Mutating a nanobody against Methanoregula boonei cytidylate kinase

The target was cytidylate kinase from Methanoregula boonei: MRITVSGLPGSGTTSLSRYLSERYGFTMISAGEVFRQCAKEHNMELAEFGRLAEKDPAYDKMIDARQKEIAEKSDNIIVEGRLSGWMVENADLKIWLFAPISCRLDRIVFRDQIADVETAKAITLEREHCEAIRYQQYYSIDINDHSVYHLILNSEHWGVDDLGKIVAAAIDQLKKTPFAAS

The starting nanobody, numbered sequentially along its chain, was: DVQLVESGGGLVQAGGSLRLSCAASGFSIKGASIYWGRQAPGKGREWVSGILKSKSSLAYASSVKGRFTISRDNAKNTLYLQMNNLKPEDTALYYCAKDLQGASYEESEDDMYYWGQGTQVTVSS

Predicted starting complex, target first:
Amino acid sequence: MRITVSGLPGSGTTSLSRYLSERYGFTMISAGEVFRQCAKEHNMELAEFGRLAEKDPAYDKMIDARQKEIAEKSDNIIVEGRLSGWMVENADLKIWLFAPISCRLDRIVFRDQIADVETAKAITLEREHCEAIRYQQYYSIDINDHSVYHLILNSEHWGVDDLGKIVAAAIDQLKKTPFAAS
Amino acid sequence: DVQLVESGGGLVQAGGSLRLSCAASGFSIKGASIYWGRQAPGKGREWVSGILKSKSSLAYASSVKGRFTISRDNAKNTLYLQMNNLKPEDTALYYCAKDLQGASYEESEDDMYYWGQGTQVTVSS
């Protein structure tokens, strides 16, 4: 079984992916791990490799293709990444994990910067806006088009254990009645 | 290579002024989202001010609004922070940060941004 877990930064995708990996004994691979692996293969520090990726879309495409290749060659895998639901076409379950910006800020902002939410919000939204433009330019993907996902969950009011139990019910149902072949 | 080199820090009396500079190389600040952050002794990092890529808005922390002004000189490829009416609470290591958009796969703030080395600002009472 192949599962993708996607969401904007701070949505809780890493925590959910780890829960599912531990519960089912699935291998977990993240887009961030693939990015770090590619940087190492190029004998570069992360910041240096990231700067190259800003200038040349071939690096982003290589990372996404690598993640797709790993997922297609594997069984019982969780693929965590913002575009993994688009890239892993043969995934059995594609999950989008939503959280409001206020919730996501609490998870990604510098510690002890609670009193200045508006600056952190502005910086975070700018990064997300620039990423959305890149996804459209490189892949013609609208990141706000959630039609590729089979399950959309809001992580604001649910702990990771609760989300994991909901996903477990979806997995049990898929074992009985798989989605039709595309 | 991208480099961010901060300067203009120092010791200043409360109520005084400093102007910080962040000299950028390896990229153009005109096309980048670029920010000032600070870290006080024994505290986490916090955002102070930013120029958003769209240029439709500038961001300021509530603690510095009306006192600090962010600006840039595209010809010199340099970001500035004019700090007026400095308070002892402004004592921190100040550094500039560039949004590292090629690392969009990373979730940690340490990996999402390229950080300069910083310049110390000390405000005496």
């Amino acid at each position: 079984m192949r599962i993708t877990v996607s969401g904007l930064p701070g949505s809780g995708t890493t925590s959910l992916s780890r829960y599912l990996s531990e519960r089912y004994g699935f291998t977990m691979i993240s887009a961030g791990e693939v990015f770090r692996q590619c940087a190492k293969e190029h004998n570069m520090e992360l910041a240096e490799f990231g700067r190259l990726a800003e200038k040349d879309p071939a690096y982003d495409k290589m990372i996404d293709a690598r993640q797709k290749e790993i997922a297609e060659k594997s069984d019982n895998i969780i693929v965590e990444g913002r575009l993994s639901g688009w890239m892993v076409e043969n995934a059995d379950l594609k999950i989008w994990l939503f959280a409001p910006i206020s919730c996501r800020l609490d998870r990604i902002v510098f510690r002890d910067q609670i009193a200045d939410v508006e600056t952190a919000k502005a910086i975070t939204l700018e990064r997300e806006h620039c990423e959305a433009i890149r996804y459209q330019q490189y892949y013609s993907i609208d990141i706000n088009d959630h039609s590729v996902y089979h399950l959309i969950l809001n992580s604001e009011h649910w702990g990771v254990d609760d989300l994991g139990k909901i996903v477990a019910a979806a997995i049990d149902q898929l074992k009985k009645t798989p989605f039709a072949a595309s | 290579d991208v480099q961010l080199v901060e300067s203009g820090g120092g010791l200043v009396q409360a109520g005084g002024s400093l102007r910080l500079s962040c000299a950028a190389s390896g990229f153009s600040i005109k096309g980048a989202s670029i920010y000032w952050g600070r870290q006080a002794p024994g505290k986490g990092r916090e955002w102070v001010s930013g120029i958003l890529k769209s240029k439709s808005s500038l961001a300021y922390a509530s603690s510095v609004k009306g006192r600090f002004t962010i600006s840039r000189d595209n010809a010199k490829n340099t970001l500035y922070l004019q700090m007026n009416n400095l308070k002892p609470e402004d004592t921190a290591l100040y550094y500039c940060a560039k949004d590292l958009q090629g690392a969009s796969y990373e979730e940690s703030e340490d990996d999402m941004y390229y950080w300069g080395q910083g310049t110390q600002v000390t405000v005496s009472s």

All structures and changes in binding described here were predicted by computation, not measured.

The first round introduced E106→L/E109→F/M112→Y in CDR3, and predicted binding improved. L106 gave up the glutamate's salt bridge to target R36 but packed against G32, F35, R36 and L46, a patch that probably suited a nonpolar side chain. Position 109 moved from target V109 and F110 to D112 and I114, while Y112 kept the methionine's contacts with target R127. No single mutation could be credited, and all three were carried forward.

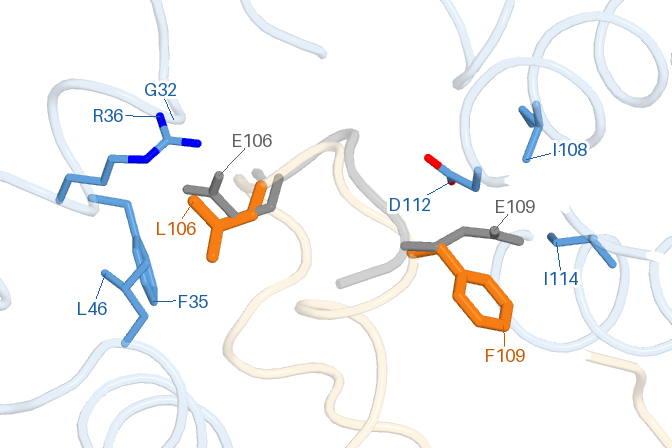
E106→L and E109→F, with old side chains gray, new ones orange, and target residues, including F35, R36, D112 and I114, blue. Throughout, dashed lines are the polar contacts of just the one model drawn; the description keeps to bonds found in a majority of the models.

With K53→V/L106→F/E107→D, predicted affinity was far lower than for the best design so far. The backbone of K53, in CDR2, had hydrogen-bonded to target E126, and L106 had rested against target F35 and L46. E107 had been close to target E80, and aspartate kept that like charge. The variant could not be placed reliably, so its new contacts were unknown.

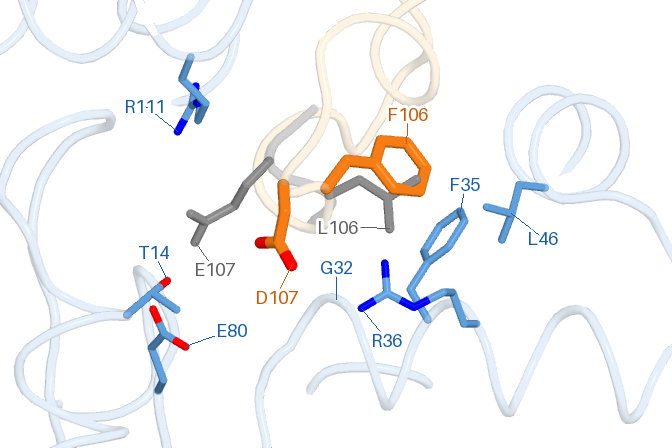
L106→F and E107→D with target F35, R36, L46 and E80.

Next came A103→V/E107→Y/Y112→Q, which sharply reduced predicted binding. A103 had only grazed target F35, G50 and R127, E107 had sat near target E80, and Y112 had lain against R127. Added bulk at 103 or 107, or loss of the ring at 112, might have been responsible, but there was no dependable model to distinguish them.

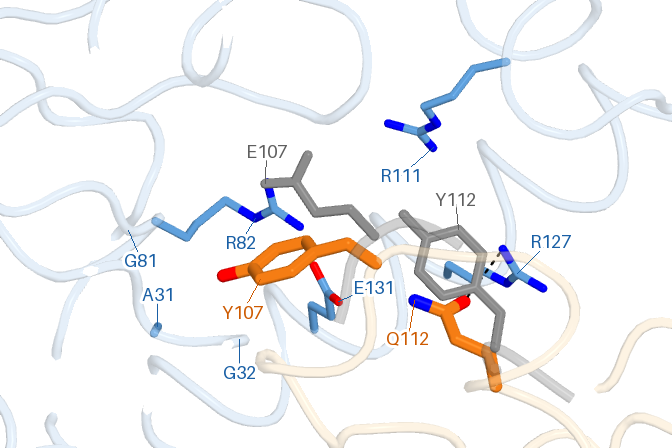
E107→Y and Y112→Q with target R82, R111, R127 and E131.

Round four, Q101→D/G102→V, gave lower predicted affinity. Q101 had contacted target E54, C130 and R134 and hydrogen-bonded to the backbone of E131, with G102 brushing the target helix around A53. The new arrangement was uncertain. Aspartate may have been repelled by target E54, or the branched valine may have restricted a loop that relied on glycine's flexibility.

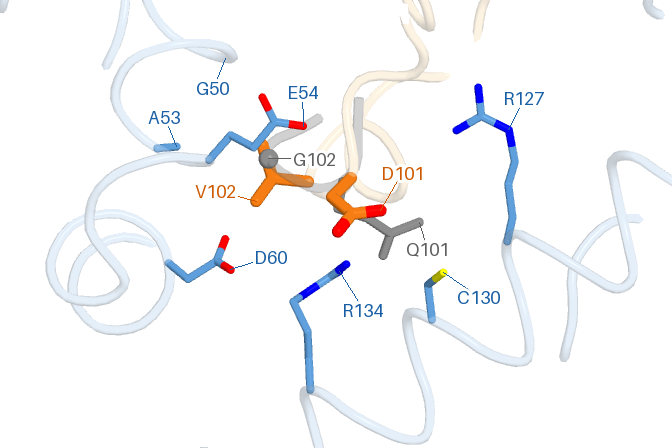
Q101→D and G102→V with target A53, E54, C130 and R134.

For A59→L/A103→Y/F109→W, predicted binding was reduced. In CDR2, A59 had just reached target A122; in CDR3, A103 had made only light contact and F109 had leaned on target D112 and I114. Every mutation enlarged a side chain, so crowding was plausible, although no trustworthy complex emerged to confirm it.

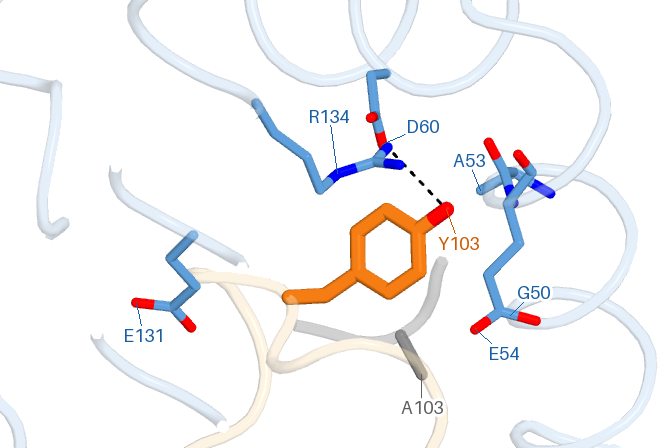
A103→Y near target G50, E54 and R134, with the old binder laid onto the new pose.

The pair I34→M/G102→I lowered predicted affinity. I34, in CDR1, had made no consistent target contact, whereas G102 had skirted target F35, G50, A53, E54 and R134. The binding geometry was left unsettled. As in round four, a branched residue had replaced the glycine, hinting at limited room there, though neither substitution was tested alone.

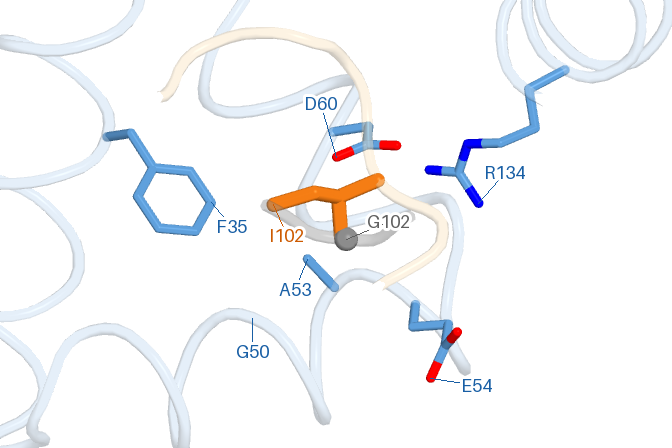
G102→I with target F35, G50, A53 and E54.

Round seven made D99→N/Y105→M, and predicted affinity was higher. N99 lost the aspartate's salt bridge to target R127 and lay loosely near E54, E126 and C130. M105 retained the tyrosine's packing against target A31, F35, D60 and I63, lost its hydrogen bonds to D60 and D64, and gained a backbone hydrogen bond with G32. Framework contacts also shifted around target E118 to I123. These exchanges did not clearly explain the gain. Both mutations joined the best design so far.

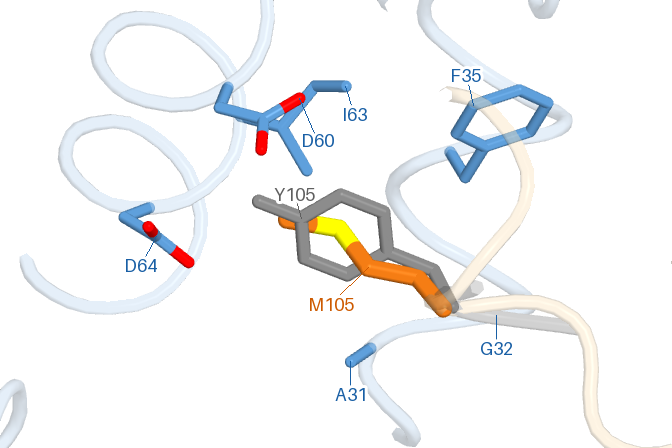
Y105→M among target A31, G32, F35, D60, I63 and D64.

After Q101→D/A103→G/M105→Y, predicted binding was greatly reduced. D101 lost the glutamine's contact with target C130 and put a negative charge beside E54. G103 made the same faint contacts as alanine, and Y105 recovered the hydrogen bonds to target D64 and the backbone of D60. A second consecutive glycine may have loosened CDR3, but the contacts hardly accounted for so large a drop.

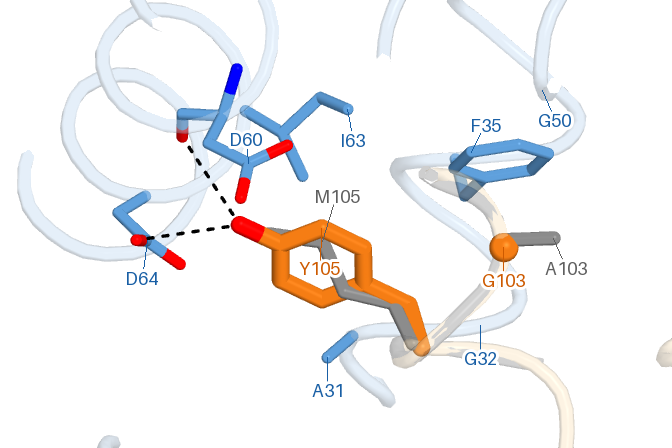
M105→Y and A103→G with target F35, G50, D60 and D64.

The combination L52→R/S104→Q/M105→F had much lower predicted affinity. L52, in CDR2, had packed against target E126, S104 against target E131, and M105 within the pocket lined by target F35 and I63. The larger replacements may have fitted poorly, but the nanobody's position was too uncertain to tell.

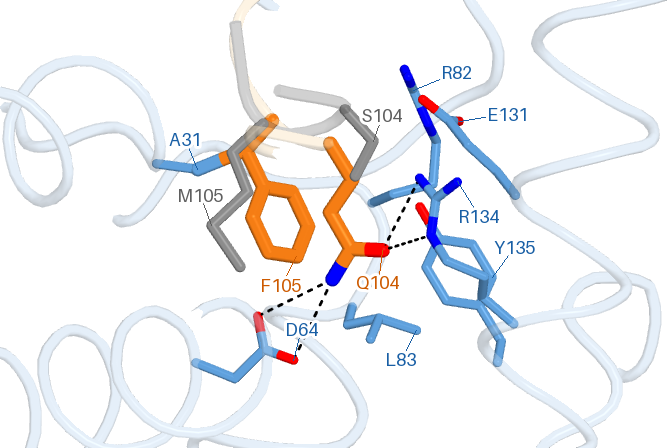
M105→F and S104→Q with target A31, D64, R82 and E131.

In round ten, L52→F/Q101→D left predicted binding essentially unchanged. F52 kept the leucine's contact with target E126 and also reached A122. D101 preserved the glutamine's backbone hydrogen bond to target E54 and its packing against E54 and C130, despite the like charge. Either both mutations were nearly neutral or their effects cancelled, and the pair was not kept.

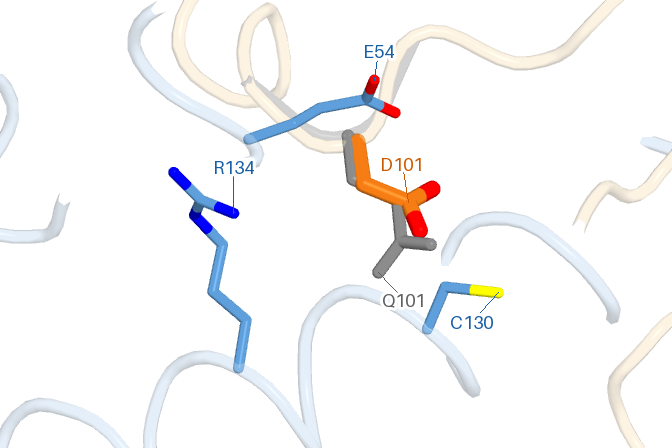
Q101→D beside target E54, C130 and R134.

With L106→E/D111→Q/Y112→Q, predicted affinity was lower. E106 left the leucine's patch around target F35 and L46, hydrogen-bonded to the backbone of G10 and approached the like-charged E80. Q111 lost the aspartate's salt bridge to target R36, and Q112 traded ring packing against target R127 for a side-chain hydrogen bond. The whole nanobody shifted, and the new polar contacts apparently failed to repay the losses.

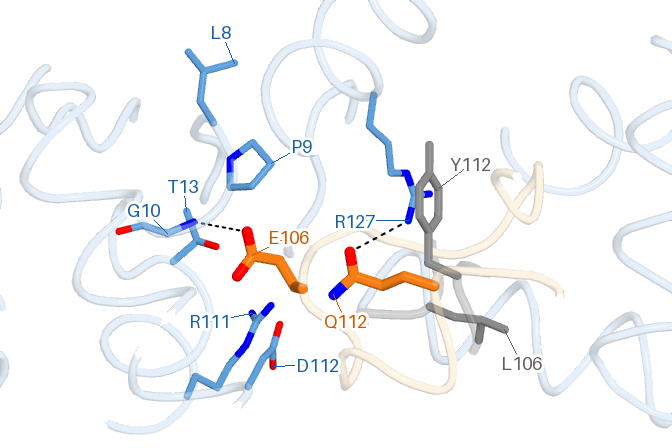
L106→E and Y112→Q near target G10, R111 and R127, with the old binder laid onto the new pose.

Round twelve combined Q101→D/M105→Y/S108→H and improved predicted binding. Where S108 had scarcely reached the target, H108 packed against its R111 and hydrogen-bonded to its D112, something a polar ring is well suited to do. Y105 regained the hydrogen bonds to target D60 and D64, while D101 lost the glutamine's contacts and remained near target E54. This variant differed from round eight's only in having A103 and H108 instead of glycine and serine, so one or both accounted for the contrast. All three mutations were retained.

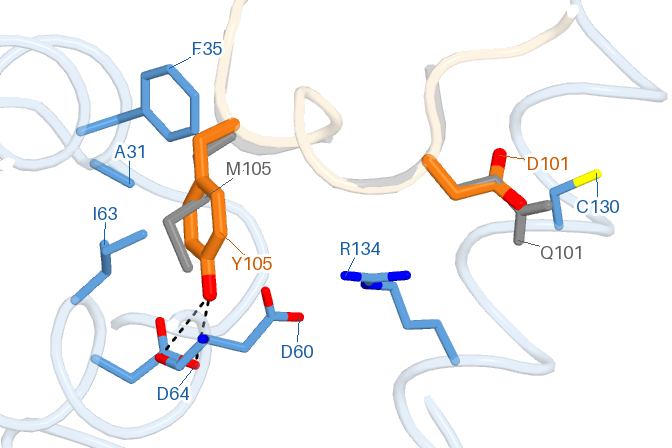
M105→Y and Q101→D with target F35, D60, D64, C130 and R134.

Adding L52→F/N99→D/L106→F reduced predicted binding severely. L52 had rested on target E126, N99 had made only glancing contacts, and L106 had nestled against target F35, R36 and L46. No reliable structure was obtained. F52 had appeared in a neutral round and D99 in an earlier best design, so suspicion fell mainly on the rigid ring at 106, without proof.

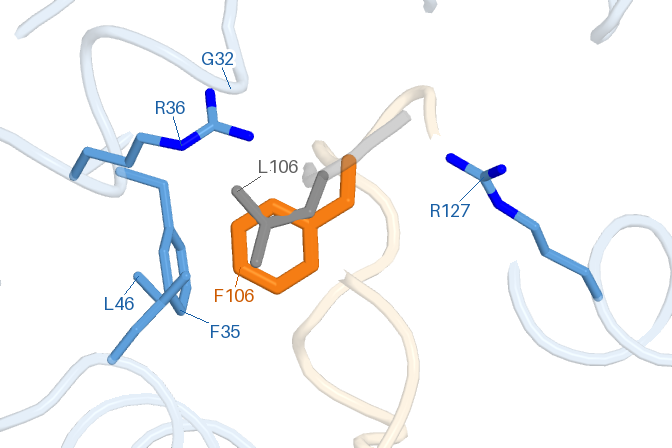
L106→F with target G32, F35, R36, L46 and R127.

For S28→T/L106→F/F109→L, predicted affinity was far lower. Position 28, in CDR1, had no stable target contact before or after. F106 still met target F35 and L46 but lost R36 and the backbone hydrogen bond to R127. F109 had by then settled among target I108, D112, I123, T124 and R127, whereas leucine kept only the I123 packing and a backbone hydrogen bond to D112. Both CDR3 mutations thus thinned the interface, which probably explained the decline.

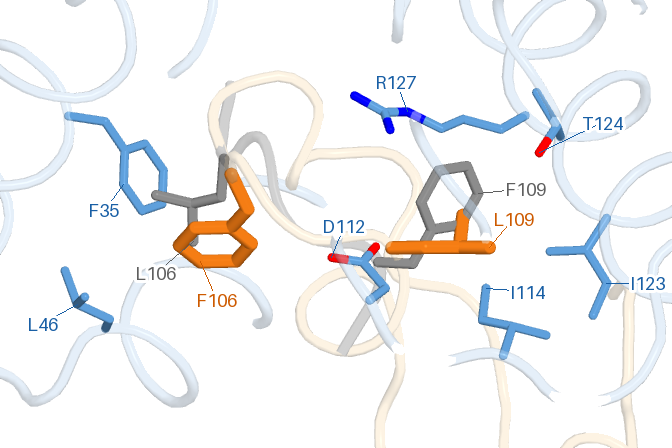
F109→L and L106→F with target F35, L46, D112, I123 and R127.

The best design overall came from round twelve. It carried D99→N/Q101→D/E106→L/S108→H/E109→F/M112→Y, and its predicted affinity was far higher than the starting nanobody's, although the interface was modelled with only moderate confidence.

Its sequence was: DVQLVESGGGLVQAGGSLRLSCAASGFSIKGASIYWGRQAPGKGREWVSGILKSKSSLAYASSVKGRFTISRDNAKNTLYLQMNNLKPEDTALYYCAKNLDGASYLEHFDDYYYWGQGTQVTVSS

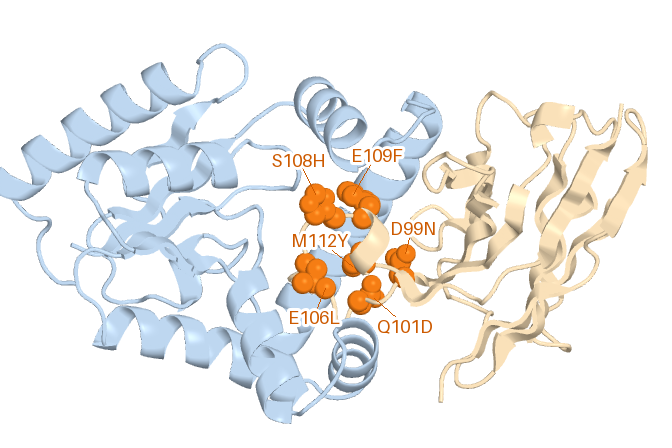
The final complex, with the target pale blue, the binder pale orange, and side chains that differ from the start as orange spheres.

Against this target, the predictions favored an interface carried by nonpolar and aromatic side chains in CDR3. Leucine suited position 106 against target F35, R36 and L46, phenylalanine suited 109 among target I108, I123 and T124, and tyrosine suited 112 against target R127. Histidine at 108 engaged target R111 and D112. At 105, tyrosine or methionine filled the pocket by target F35 and I63, with tyrosine adding hydrogen bonds. Unchanged support came from binder K98 pairing with target E54, L100 lying along target A47 to R51, and S33 and CDR2 surrounding target E126.

The predictions also favored keeping G102, A103 and S104 as they were, while neither a salt bridge from 99 nor a neutral residue at 101 appeared essential. They disfavored variants with bulkier residues at 102 to 104, glycine at 103, phenylalanine or glutamate at 106, leucine or tryptophan at 109, or glutamine at 112. Because the mutations always came in groups, each of these preferences remained an inference.